# Side-chain swaps in a nanobody against a Ras association domain

The target is a Ras association domain-containing protein from Obtectomera.

Target sequence: MIVRVWCESGAGWAPTHVPVTPHTSCRDVLDCCREPGDEPCLLFSVHPTHGVHVLRDTELPLEVASALGPEVQFVLKYIDGEYK

Starting nanobody, numbered sequentially: EVQLVESGGGLVQPGGSLRLSCAASRFSPNVQLMYWVRQAPGKGLEWVSEIIVKPGGTKYPDSVKGRFTISRDNAKNTLYLQMNSLRPEDTAVYYCAALEIPNVRNSPEGIKQYRGQGTLVTVSS

Predicted starting complex, target first:
């Protein structure tokens, strides 16, 4: 099974296609998609009618995709690319 | 640009309460999610609360559920975190954040995240 994650990077946004199983966690997906380093980032689900949610490390992306359906998008965003 | 400023942190005894405030310079109509994260000394960021602008709703991890309550006052452009029954493990710098998404159907164009400077909460005898 493949999930698509829109990943923020220094060059903008790019899709990453992550192979997952029913046991693959959102933490696993985040670690697969993030750039190397310590910058904090979060994984979000974005849906036009169900809203935008922070995905917890222990949530399962296949369960999220099944519950929300094909309009869901997964987004990896660094919490503050410009520290204030 | 949205600026977020946290306040209300301080020293409190276990079992005590604090209310954190997060003043925003403005609320964009495209802000879809506001949330609180915390960072304890020597640890990574932990998400502790979210409030969804549309369709509405709040969520909490099990570690704070029943003790923390997130809320908004749109007239004052302010996000709140009410923290009750505080424990030493709640000691952290707390940050408020907002996620702006102009078009939820065409991710990720125009996504912006804003975070404040943080406010320290210390729970100790």
């Amino acid at each position: 099974m493949i999930v698509r994650v829109w990943c923020e990077s220094g060059a903008g946004w790019a899709p990453t296609h992550v192979p997952v199983t029913p046991h693959t966690s959102c933490r696993d997906v985040l670690d697969c998609c993030r750039e190397p380093g310590d910058e904090p980032c979060l994984l979000f689900s974005v849906h036009p009618t169900h809203g935008v949610h922070v995905l917890r490390d222990t949530e399962l992306p296949l369960e999220v995709a099944s519950a929300l359906g094909p309009e869901v998008q997964f987004v990896l965003k660094y919490i503050d690319g410009e520290y204030k | 640009e949205v600026q977020l400023v946290e306040s209300g942190g301080g020293l409190v005894q276990p079992g005590g309460s604090l209310r954190l405030s997060c003043a925003a310079s403005r609320f964009s109509p495209n802000v879809q999610l506001m949330y609180w994260v915390r960072q304890a000394p020597g640890k990574g960021l932990e998400w502790v609360s979210e409030i969804i602008v549309k369709p509405g709703g709040t969520k909490y991890p099990d570690s704070v559920k029943g003790r923390f309550t997130i809320s908004r006052d749109n007239a004052k452009n302010t996000l709140y975190l009410q923290m009750n029954s505080l424990r030493p493990e709640d000691t952290a710098v707390y940050y408020c954040a907002a996620l702006e998404i102009p078009n939820v159907r065409n991710s990720p164009e125009g996504i912006k995240q804003y975070r404040g400077q943080g406010t320290l909460v210390t729970v100790s005898s």

All structures and binding effects here are computational predictions, not measurements.

## Trial 1: Y to M at position 35, K to Q at position 112

Is binding preserved, improved, or reduced following these swaps?

Prediction: Greatly reduced.

In the parent sequence, the best design so far, CDR1's Y35 rests against target L42, F44 and V54, while CDR3's K112 has no steady partner. The variant cannot be placed reliably. Losing the aromatic ring is the likelier cause, but neither swap is tested alone.

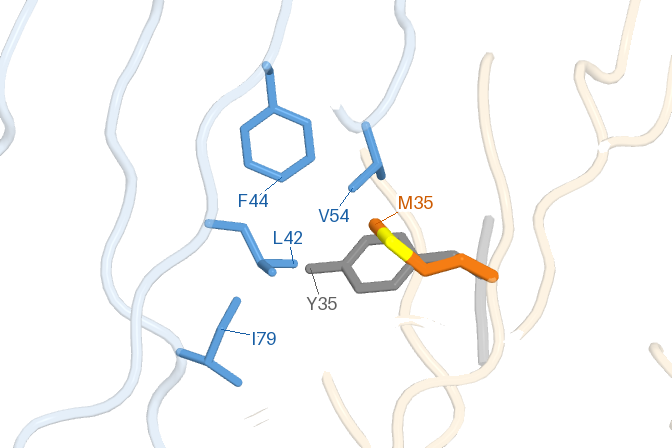
Y to M at position 35, with the old side chain gray, the new orange, and target L42, F44, V54 and I79 blue. The close-ups each come from a single predicted structure, whose polar contacts are dashed; only those that persist from model to model count as bonds in the text.

## Trial 2: L to F at position 99

After this swap, how well does the nanobody bind?

Prediction: Probably far less well than before.

L99 in CDR3 meets target F44. Phenylalanine is also hydrophobic, yet gives no convincing complex, so its larger, flat ring may not fit.

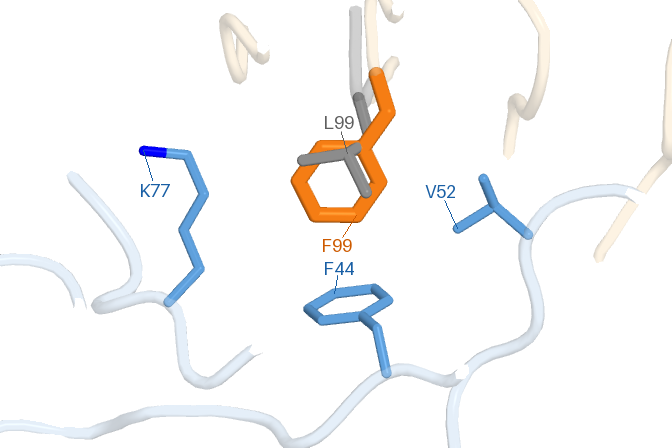
L to F at position 99, beside target F44, V52 and K77.

## Trial 3: L to G at position 33, L to Y at position 99

Were the binder to carry both swaps, how would it fare?

Prediction: Likely far worse than the parent sequence.

Glycine removes a CDR1 side chain that touches target F44, V52 and H53, while tyrosine adds bulk where L99 meets F44. Either could explain why the variant has no dependable placement.

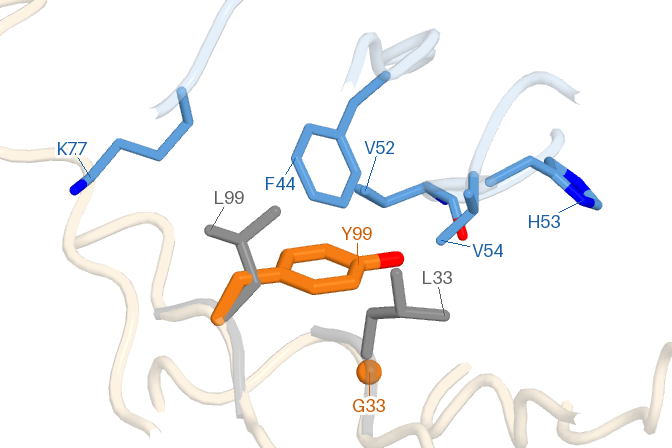
L to G at position 33 and L to Y at position 99, overlaid on the parent's pose near target F44, V52 and H53.

## Trial 4: R to Y at position 105

Does tyrosine here preserve, improve, or reduce binding?

Prediction: Binding is sharply reduced.

R105 in CDR3 lies against target P48 and forms a salt bridge with E71. Neutral tyrosine cannot supply that charge pair, which may be why the modelled complex becomes uncertain.

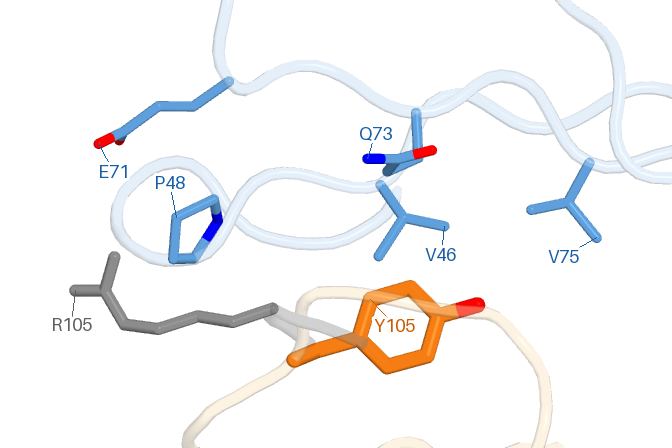
R to Y at position 105, near target P48, E71 and Q73.

## Trial 5: Q to M at position 32

With methionine in place, how well does the nanobody bind?

Prediction: Probably much less well than before.

Q32 in CDR1 touches target V52. Methionine would seem a reasonable neighbour for valine, yet no reliable arrangement emerges. The contacts do not explain this result.

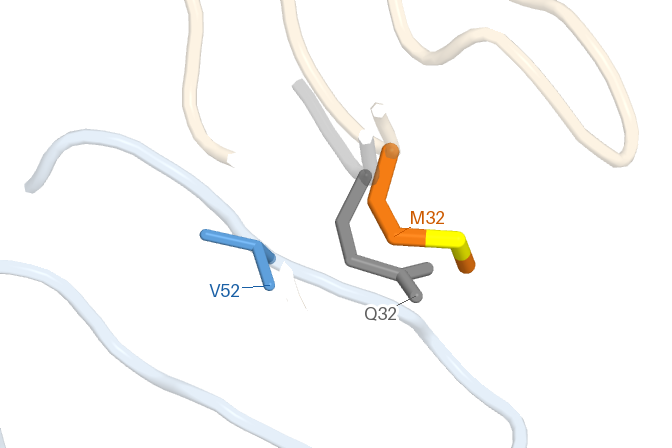
Q to M at position 32, beside target V52.

## Trial 6: L to P at position 99

How would a binder with this proline compare with the parent sequence?

Prediction: Likely far worse.

The model cannot position this variant with confidence. Proline has less reach toward target F44 than leucine and restricts the backbone, so both packing and loop shape may suffer.

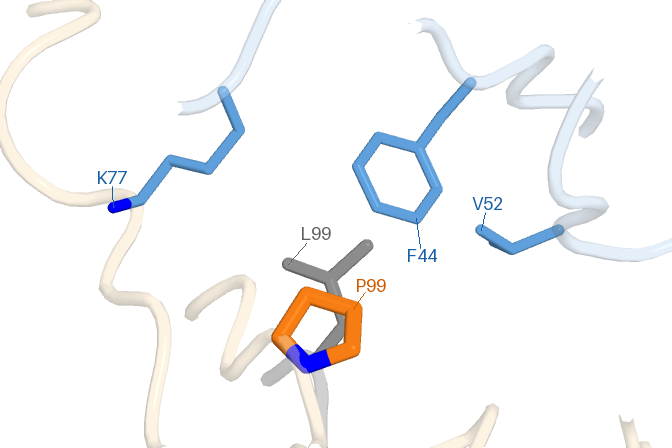
L to P at position 99, overlaid on the parent's pose near target F44, V52 and K77.

## Trial 7: S to P at position 107

Is binding preserved, improved, or reduced following this swap?

Prediction: Greatly improved.

In CDR3, S107 touches target W6, whereas proline settles against V46, Q73 and V75. Its nonpolar ring plausibly suits the valines and steadies the loop. That appears to outweigh losing binder V104's backbone hydrogen bond to Q73, I111's contact with V75 and R115's with Y83. P107 joins the parent sequence.

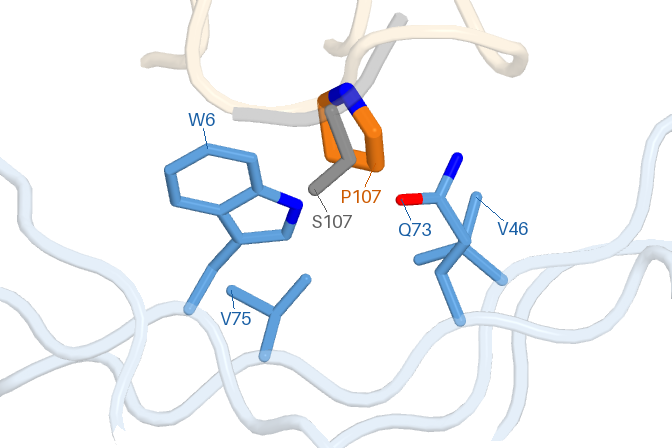
S to P at position 107, among target W6, V46, Q73 and V75.

## Trial 8: L to H at position 99

After this swap, how well does the nanobody bind?

Prediction: Probably far less well than before.

A polar ring replaces the leucine beside target F44, and the binding geometry becomes doubtful. Together with phenylalanine and proline, this suggests the site needs leucine's shape as well as its hydrophobicity.

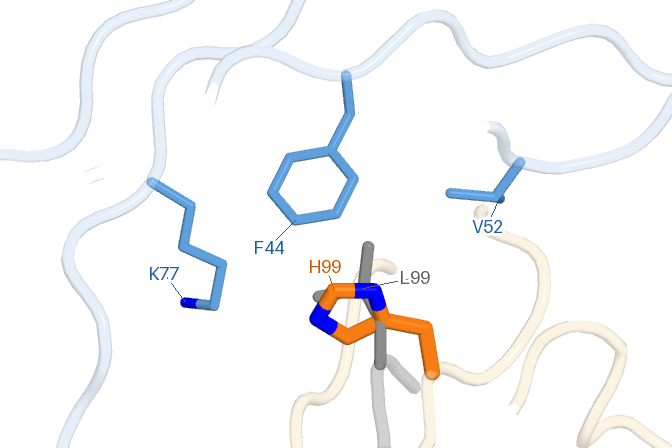
L to H at position 99, near target F44, V52 and K77.

## Trial 9: I to E at position 111

Were the binder to carry glutamate here, how would it fare?

Prediction: Likely worse than the parent sequence.

I111 in CDR3 leans on target W13 and K77. Glutamate still touches W13, hydrogen-bonds to it and forms a salt bridge with K77, but also approaches target E8. Repulsion and the cost of partly burying a charge may outweigh the new bonds.

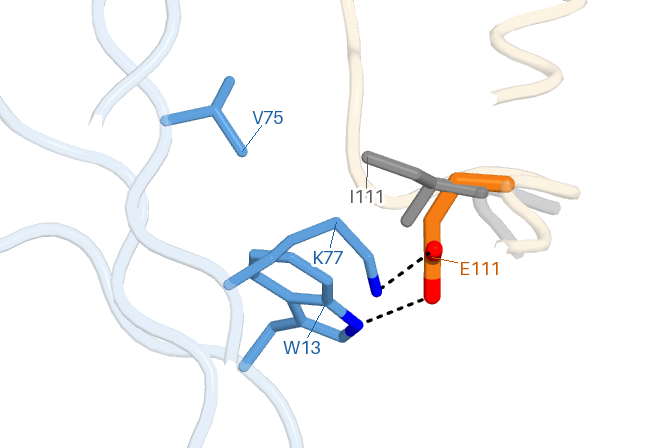
I to E at position 111, beside target W13, V75 and K77.

## Trial 10: I to E at position 101, R to Y at position 105

Does this pair preserve, improve, or reduce binding?

Prediction: Binding is greatly reduced.

CDR3's I101 covers target V46 and V52, unpromising partners for a charge, and tyrosine removes the salt bridge to E71. No trustworthy complex results. The tyrosine alone fares badly in trial 4, so glutamate's share is unknown.

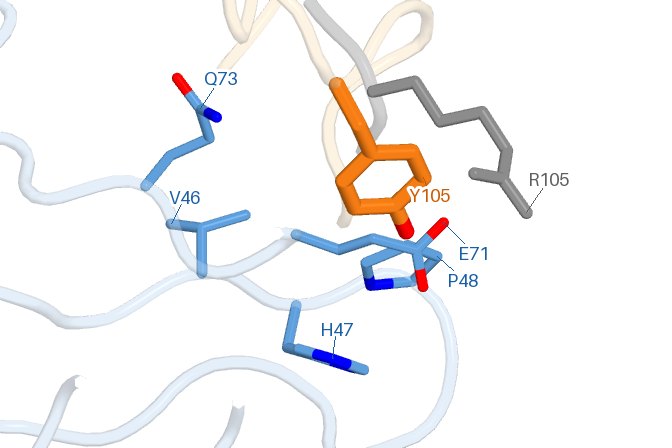
R to Y at position 105, near target V46, P48, E71 and Q73.

## Trial 11: P to R at position 108

With arginine here, how well does the nanobody bind?

Prediction: Probably much less well than before.

Both residues at this CDR3 position contact target W6 and W13, so the partners alone do not explain the drop. Proline's rigid ring may fit tryptophan faces better than a flexible, charged chain.

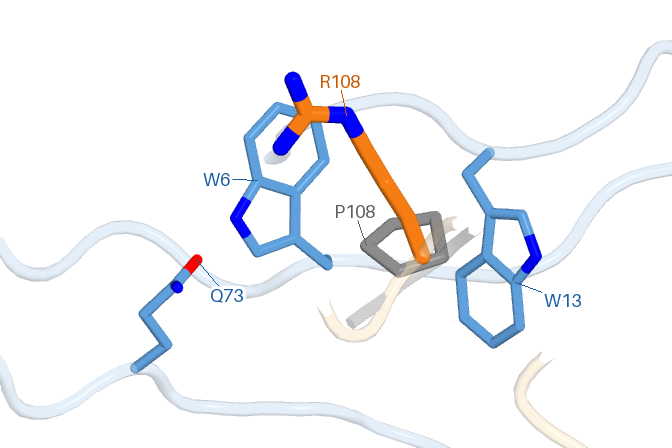
P to R at position 108, beside target W6, W13 and Q73.

## Trial 12: R to P at position 105

How would a binder carrying this swap fare against the target?

Prediction: Likely far worse than the parent sequence.

Binder R105 now makes a backbone hydrogen bond to target Q73, alongside its P48 and E71 contacts. Proline lacks both the charge and a backbone NH, and its complex is uncertain. As with tyrosine, the missing salt bridge is a plausible cause.

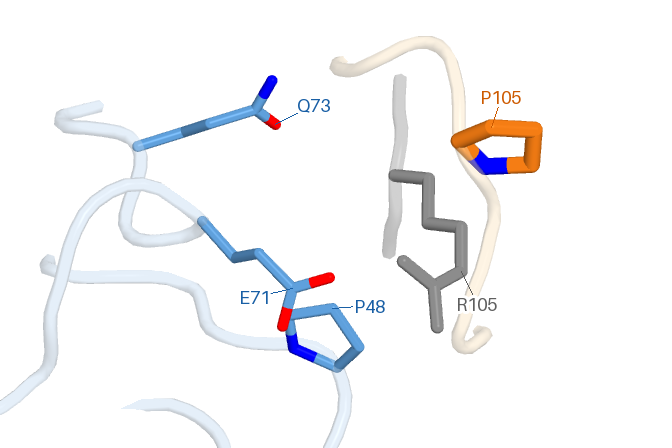
R to P at position 105, near target P48, E71 and Q73.

## Trial 13: V to L at position 104, Q to V at position 113

Is binding preserved, improved, or reduced following these CDR3 swaps?

Prediction: Improved.

L104 retains target V46 and P48 as partners, and V113 retains K77 and I79. Glutamine's hydrogen bond to the target D80 backbone disappears, as does binder L33's contact with H53. Better nonpolar fit may compensate, though neither swap can be credited alone. Both are carried forward.

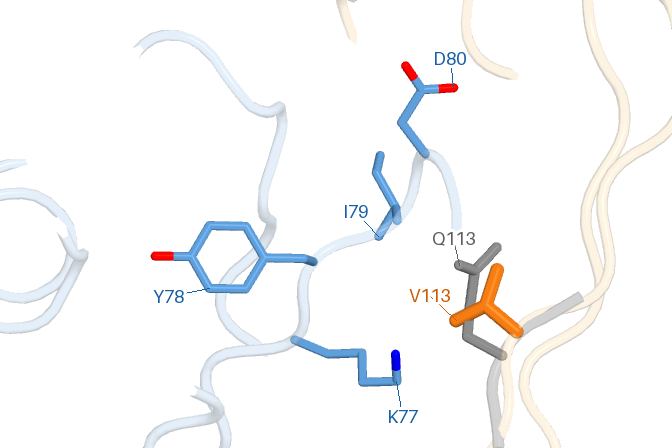
Q to V at position 113, beside target K77, Y78, I79 and D80.

## Trial 14: I to Q at position 52

After this CDR2 swap, how well does the nanobody bind?

Prediction: Probably better than before.

Isoleucine simply rests against target H53. Glutamine keeps that contact and hydrogen-bonds to H53 and the backbones of H50 and V52, suggesting this edge rewards a polar partner. Binder L33 also regains H53, and binder K59 meets target R56. Q52 enters the parent sequence.

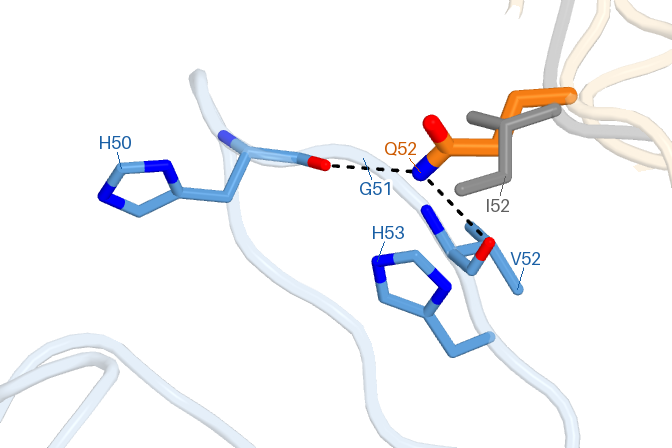
I to Q at position 52, beside target H50, G51, V52 and H53.

## Trial 15: V to I at position 31, V to S at position 113

Were the binder to carry this pair, how would it fare?

Prediction: Likely on par with the parent sequence.

Position 31 in CDR1 has no steady contact either way. S113 keeps target K77 but loses I79. Binder Y35 gains target V54, while K59 trades its V54 hydrogen bond and like-charged neighbour R56 for contact with H53. These shifts may cancel out, and neither swap is kept.

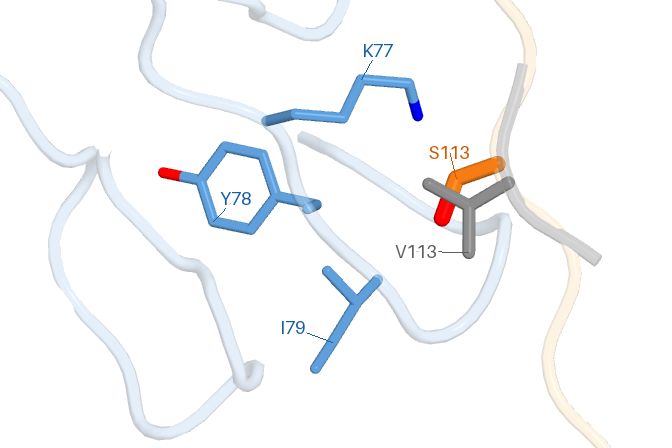
V to S at position 113, near target K77, Y78 and I79.

## Trial 16: P to G at position 108

Does glycine here preserve, improve, or reduce binding?

Prediction: Binding is sharply reduced.

Glycine only grazes target W6 and W13, which proline sits against. Binder P107 and I111 gain contacts, but K59, I101 and V113 lose packing. As with arginine, proline's shape and stiffness seem hard to replace.

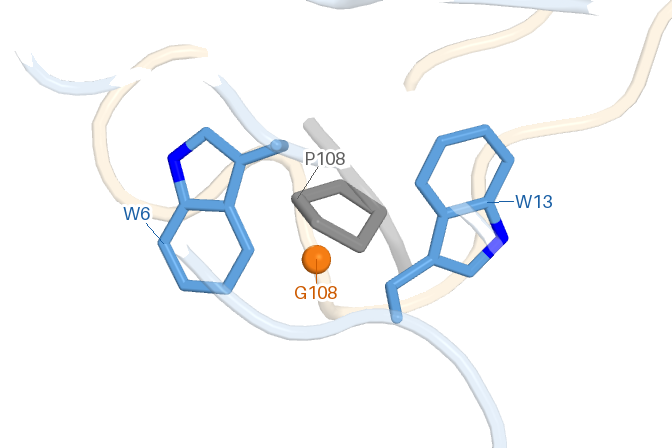
P to G at position 108, beside target W6 and W13.

## What this target wants from a binder

The best design, predicted to bind far better than the start, carries I to Q at position 52, V to L at position 104, S to P at position 107 and Q to V at position 113.

Final sequence: EVQLVESGGGLVQPGGSLRLSCAASRFSPNVQLMYWVRQAPGKGLEWVSEIQVKPGGTKYPDSVKGRFTISRDNAKNTLYLQMNSLRPEDTAVYYCAALEIPNLRNPPEGIKVYRGQGTLVTVSS

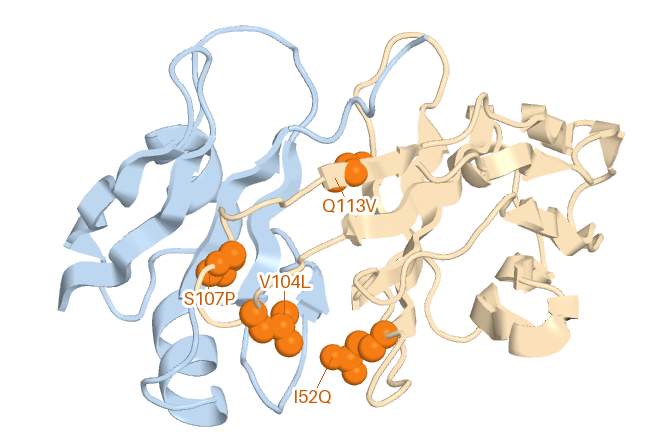
The final complex, with the target pale blue, the binder pale orange and side chains that differ from the start as orange spheres.

The predictions favor a closely fitted hydrophobic centre: binder L33, Y35 and L99 around target F44, with I101 and L104 against V46. They also favor prolines at binder positions 107 and 108, facing the target's valines and tryptophans respectively, and nonpolar I111 beside W13. Position 113 appears more tolerant.

Polar residues are favored where they have matching partners: binder E50 and Q52 hydrogen-bonding around target H53, and positively charged R105 pairing with E71.

The predictions argue against rings at binder position 99, methionine at 32, glutamate at 111, and giving up R105 or P108. Extra hydrogen bonds and salt bridges are not enough if the new side chain suits its surroundings poorly.